# A nanobody against ferrous iron transport protein A

We start with a nanobody, a single antibody domain, modelled against a bacterial protein, ferrous iron transport protein A. Residues are numbered sequentially along each chain, without an antibody numbering scheme.

The target sequence is: MRKRHRQRGHPEESAEDTLPLTALRVGEAGTVRELRLHDHTIAQKLLALGVVPGVRVKVVQRFPVYVLQIGFTQIAIDHHLAKAVRVEPDTET

The starting nanobody is: QVQLQESGGGLVQAGGSLRLSCAASGSVVSSARVTWYRQAPGKQREWVATMLPDGDLNYASSVEGRFTLSRDNAKNTVYLQMNSLKPEDTAVYYCNLAYRGRSYWGQGTQVTVSS

The two are predicted to dock like this:
């Protein structure tokens, strides 16, 4: 039985079943867990858009760009940025 | 309820190949997000690859170009073809199926790559 707070019940940095935003279909949501970026400029863009660990995002559109719902705000990011965002998908929404 | 059964794991030398299968009960694979994860001893479970219902494929950078997803909808099975295997690929591989808001896991299949 899994006893996770949206992740496996590991002792510390808990292993989370995360995947990139590009692996979610339209209408799916998840909680941001990690930004896998080498480029500091790209990280600043995501931070400025509110895409940070702990934030819940919903995929509204996948083409031609990703449109994400965060609270009452929608933002657009390209595929490259979306792939860098790792989320723990919701299983109950 | 959907049940998943992974198979195809084993012991292989570096540079070798294995084909993993994830078989689902019922006709759900064509409508599901199917994801492979792997977990090496003492490490966090990591995302490997995902197939969406529309056929869109996503791979982790560590496996891209070496691993290939495919599916056979008539058999309700997703395959992970693993080529050019490295000792770093040694792990238990888990199949996850997300269907209609629910998530289902198999019990895993061991892959061991010897140098």

Much of the contact comes from the binder's CDR2 region. T50 rests on target A23, L52 on target A23 and L24, and P53 on target R25. Binder N58 hydrogen-bonds to target T22, while binder D54 and D56 form salt bridges with target R62.

In CDR1, the backbone of S31 bonds to target R25, and R33 pairs with target E28. The framework joins in too: Y37, R45 and W105 gather around target D17, and W47 covers target L19 and P20. Target K83 meets the binder's E64 and the backbone of its Y59.

Every structure here comes from a computer model, and every effect from comparing such models, so nothing is measured. We build each mutant on the working design, meaning the best one so far, and judge it against that design.

## CDR2 and the surface around target A23

We first modify the binder through T50->E, and its predicted affinity for the target falls sharply. Threonine sits against target A23, but with glutamate the model cannot settle on a reliable complex. Alanine offers only a methyl group, so a longer, charged side chain probably finds neither room nor a partner.

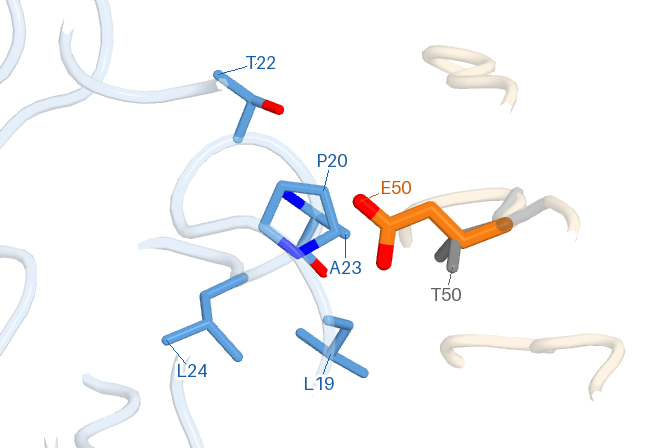
T50->E laid onto the earlier design's pose near target L19, P20, T22, A23 and L24, with the old side chain gray, the new one orange and target residues blue. Dashes in these pictures mark polar contacts in a single prediction; the text counts only contacts that most of the models share.

With D56->F applied, binding is predicted to stay about the same. The salt bridge to target R62 gives way to a ring packed against that arginine, and binder S31 loses its backbone bond to target R25. Aromatic rings often lie well against arginine, which may make up for the lost charge pair. We keep the aspartate.

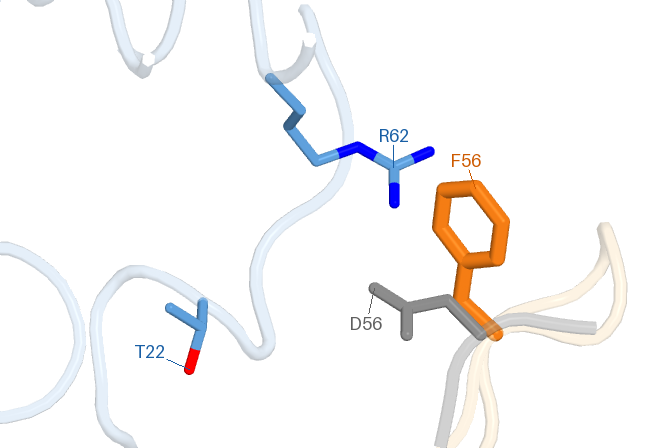
D56->F with target T22 and R62.

The L52->Q mutant is, in the model, a strongly affinity-reducing change. Leucine covers target A23 and L24, whereas glutamine leaves no dependable binding pose. A polar amide is likely a poor substitute on that nonpolar patch.

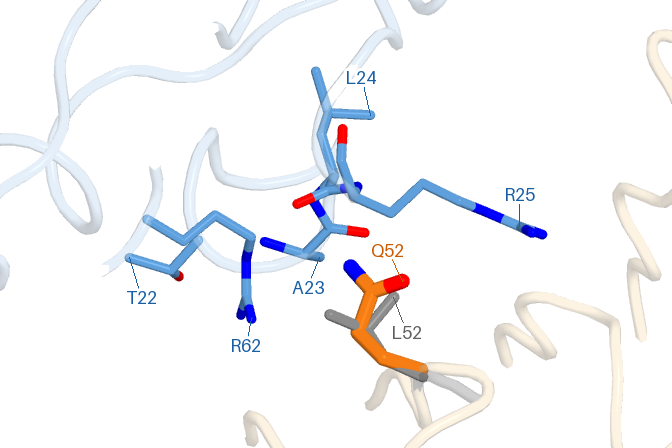
L52->Q laid onto the earlier design's pose, beside target T22, A23, L24, R25 and R62.

Now consider N58->Q: it improves predicted affinity. Like asparagine, glutamine packs on target T22 and hydrogen-bonds to it, backbone included, but it also reaches target A23. The pose shifts, and binder L52 lets go of target L24. One extra methylene seems to add packing while preserving the amide's bonds. This mutant becomes the working design.

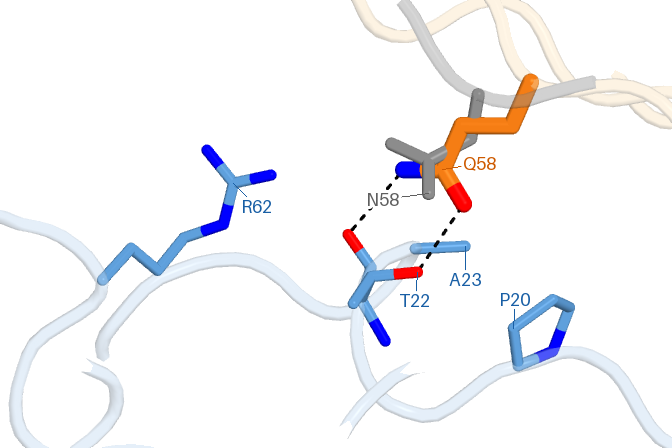
N58->Q with target P20, T22, A23 and R62.

## CDR3 and the target's tail

Through G101->I we alter CDR3, and computed affinity drops steeply. The glycine makes a backbone-to-backbone hydrogen bond with target E92, near the end of the target chain. With isoleucine, the binder's placement becomes uncertain. Perhaps the loop, with its present neighbours, cannot accommodate a branched residue.

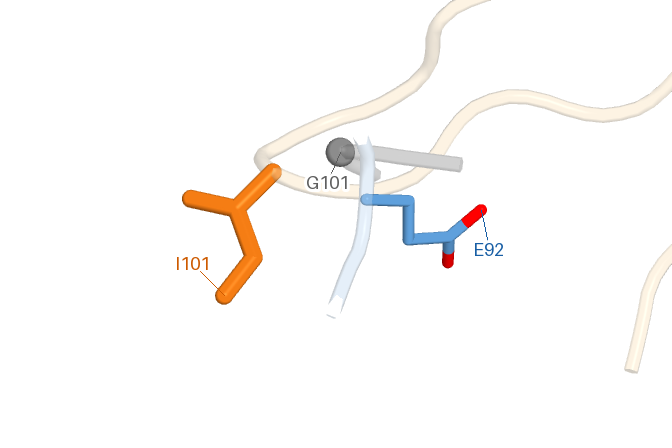
G101->I with target E92.

With Y99->H in place, binding is expected to be maintained. Neither ring holds a steady contact with the target, so there is apparently little to gain or lose. The tyrosine stays.

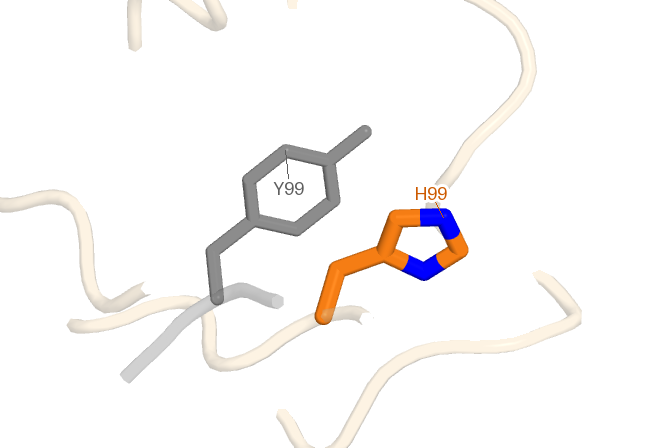
Y99->H, with no target residue close enough to draw.

## CDR2 at target T22 and R25

For the modelled complex, Q58->F is a heavy loss of affinity. Glutamine bonds to target T22 and packs on T22 and A23, and phenylalanine yields no convincing pose. Its ring cannot make those hydrogen bonds and may also be too bulky. Taken with N58->Q, this suggests that the site wants an amide of suitable reach.

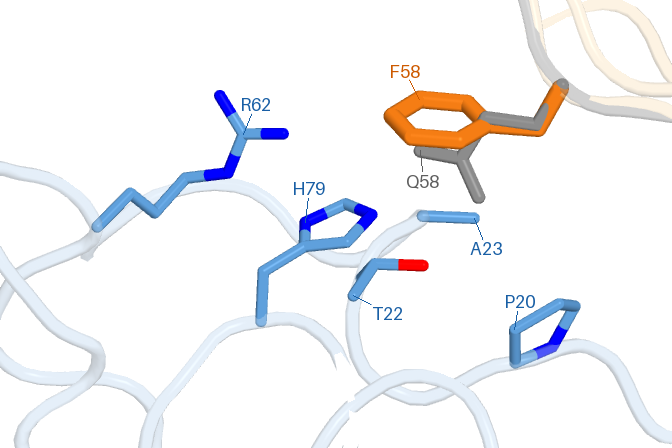
Q58->F laid onto the earlier design's pose, among target P20, T22, A23, R62 and H79.

Next, P53->T: it weakens predicted affinity. Proline packs against target R25, and threonine only grazes it. The proline ring probably supplies a nonpolar surface for the arginine and may help hold the loop's shape.

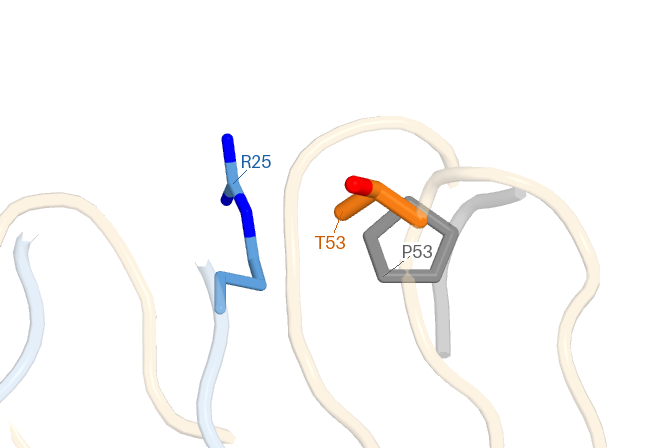
P53->T with target R25.

## Around the rim: CDR1, CDR2 and CDR3

We change the binder through Y59->D and G101->N together, and its modelled affinity falls a long way. Y59 by now only brushes target K83, while D59 makes a backbone hydrogen bond to it. N101 keeps glycine's backbone bond to target E92. Elsewhere, though, binder Q58 loses its bond to the backbone of target T22. That may contribute, but we cannot assign the damage to either mutation alone.

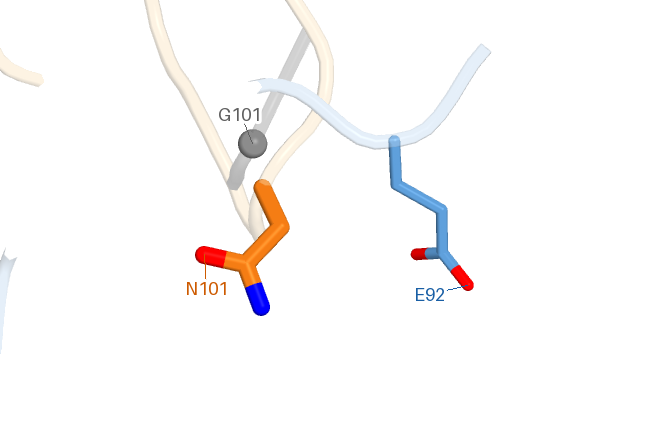
G101->N with target E92.

With L57->K and R102->T applied, binding is computed to hold level. Position 57, in CDR2, has no lasting target contact with either residue. In CDR3, threonine gives up the arginine's faint touch on target E92. Neither side chain seems to carry much of the interface, and we keep neither mutation.

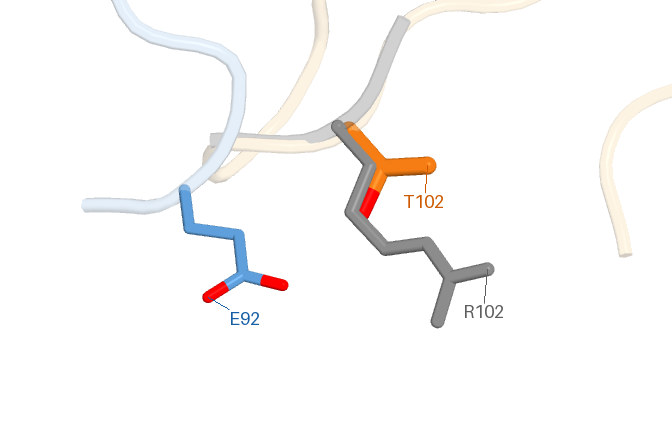
R102->T with target E92.

The S31->E mutant in CDR1 is affinity-neutral by prediction. We might hope for a salt bridge to target R25, but glutamate merely skims it, just as serine does in the working design. An opposite charge nearby is evidently not enough, and S31 remains.

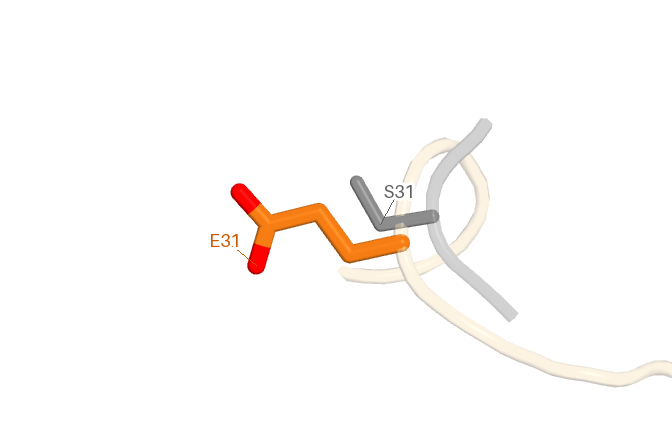
S31->E, with no target residue near enough to be drawn.

Take L52->P with G101->H: the pair greatly weakens predicted affinity. Leucine packs on target A23 and glycine bonds to target E92, but the mutant has no trustworthy pose in which to follow either contact. Proline could distort CDR2, or histidine could crowd CDR3, and this mutant cannot separate the two.

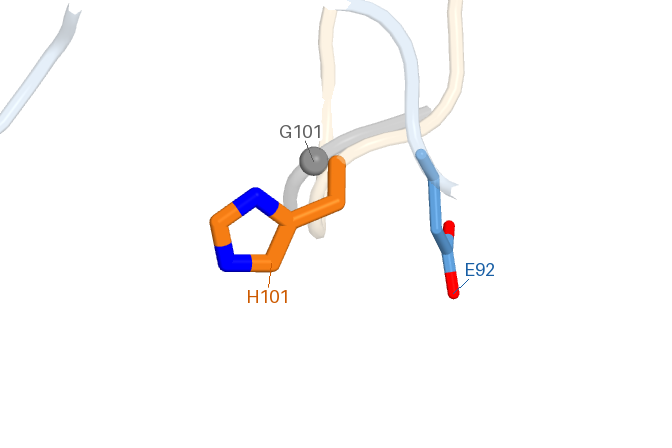
G101->H laid onto the earlier design's pose, with target E92.

## CDR2 at target R62, A23 and K83

Through D56->G we remove a side chain, and expected affinity plunges. The salt bridge to target R62 disappears, and no steady contact replaces it. Recall that phenylalanine was tolerated here in the starting design. What seems to matter is a side chain that engages the arginine, by charge or by packing, although glycine may also loosen the loop.

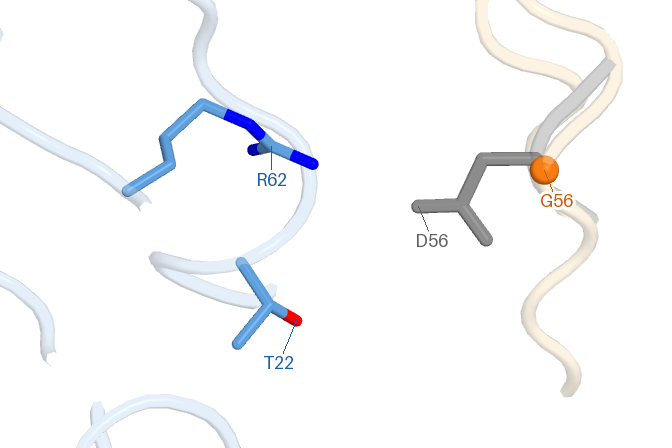
D56->G with target T22 and R62.

With L52->V applied, predicted binding is much reduced. Valine still packs on target A23, as leucine does, so the contacts alone do not explain the drop. Since glutamine also fares badly, we can infer that both leucine's shape and its nonpolar character matter.

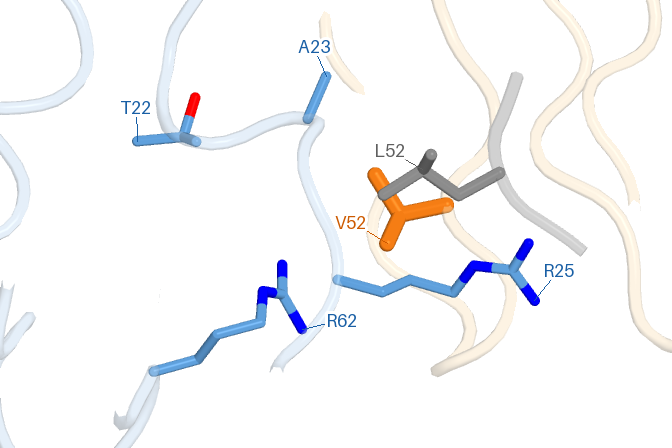
L52->V with target T22, A23, R25 and R62.

The Y59->W mutant is an affinity-reducing change in the model. Tyrosine hardly reaches target K83, whereas tryptophan makes a backbone hydrogen bond to it, so the contacts leave this loss unexplained. D59 made the same bond in another weaker mutant, which suggests that the bond is no guarantee of improvement.

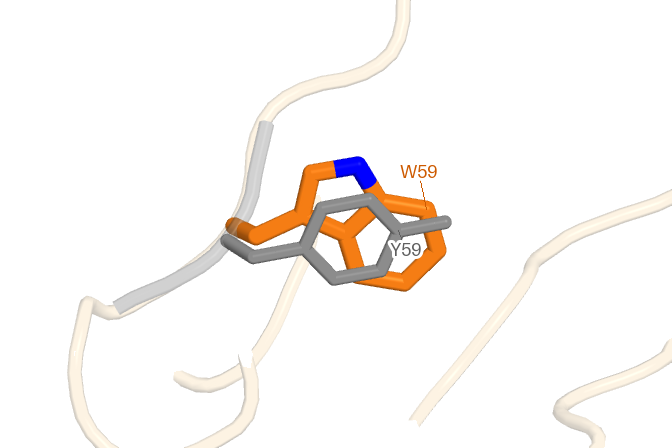
Y59->W, with no target residue within drawing range.

## CDR3 between target R25 and E92

Now R100->K with G101->I: together they greatly improve predicted affinity. R100 has no stable target contact, but K100 bonds through its backbone to target R25. I101 keeps the backbone bond to target E92. Binder R33 also gains packing on target R25 and P89, despite coming close to R25's like charge.

Remember that G101->I alone was very damaging on this same working design. Lysine at 100 therefore changes how the isoleucine fares, perhaps by letting the loop settle differently. We have not seen R100->K alone, so the gain belongs to the pair, and both mutations enter the working design.

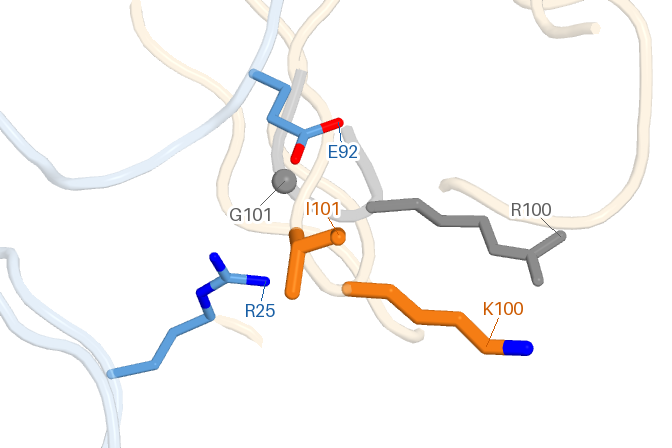
R100->K and G101->I with target R25 and E92.

We then modify CDR3 through Y99->T and I101->F, and computed affinity falls steeply. Y99 lightly touches target R25, while T99 instead grazes target T91. F101 loses the backbone bond to target E92 and only brushes T91 and E92. Binder A98 and K100 lose their backbone bonds to target R25, and binder R33 stops packing on it. The loop appears to have slipped from its seat, though either mutation could be responsible.

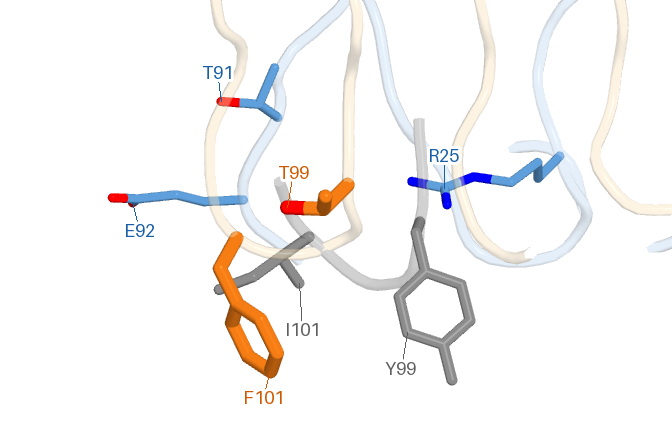
Y99->T and I101->F with target R25, T91 and E92.

## The contact on target A23

With T50->N applied, binding is predicted to be severely reduced. Threonine packs on target A23, and asparagine, like glutamate earlier, gives no reliable pose. Because asparagine is neutral, charge cannot be the whole story. Both replacements lack threonine's methyl group and branched shape, which probably suit this spot.

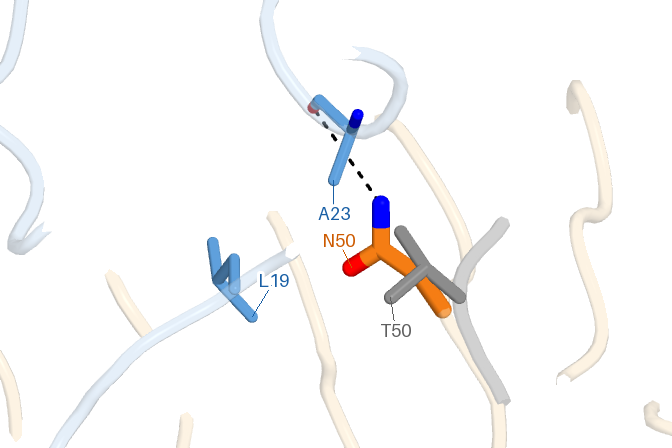
T50->N with target L19 and A23.

## What this target wants from a binder

The best design overall carries N58->Q, R100->K and G101->I. Its modelled interface is confident, and its predicted binding is far better than that of the starting nanobody.

Its sequence is: QVQLQESGGGLVQAGGSLRLSCAASGSVVSSARVTWYRQAPGKQREWVATMLPDGDLQYASSVEGRFTLSRDNAKNTVYLQMNSLKPEDTAVYYCNLAYKIRSYWGQGTQVTVSS

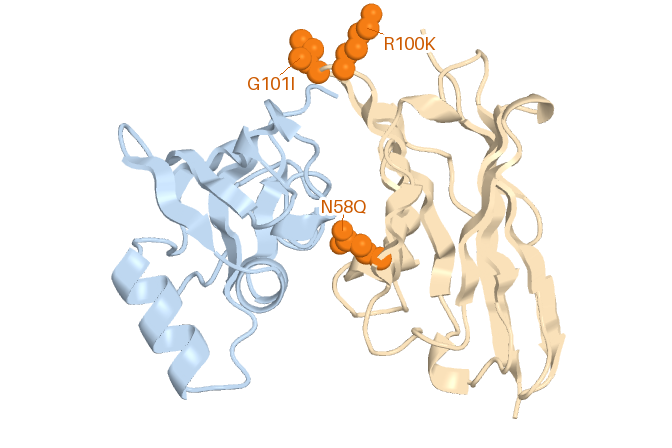
The whole final complex, with the target pale blue, the binder pale orange and the side chains that differ from the start as orange spheres.

The predictions favor a close fit around target T22 and A23: threonine at binder position 50, leucine at 52 and glutamine at 58. They disfavor glutamate or asparagine at 50, glutamine or even valine at 52, and phenylalanine at 58. Target R62 is met by binder D54 and D56. Position 56 seems to need a side chain that engages this arginine, so glycine is one to avoid.

At target R25, the models favor packing from binder P53 and R33, along with backbone bonds from A98 and K100. The binder's I101 and S103 pair backbone to backbone with target E92. K100 and I101 are best kept together, since isoleucine fares poorly beside R100.

The binder's framework residues Y37, R45, W47 and W105 cover target D17 to P20, and its R33 pairs with target E28, but no mutant tests these positions. Tyrosine is preferred to tryptophan at binder position 59, while the changes tried at 31, 57 and 102 make little predicted difference. Above all, the predictions favor a precisely fitted CDR2, together with a CDR3 whose backbone reaches both R25 and E92 on the target.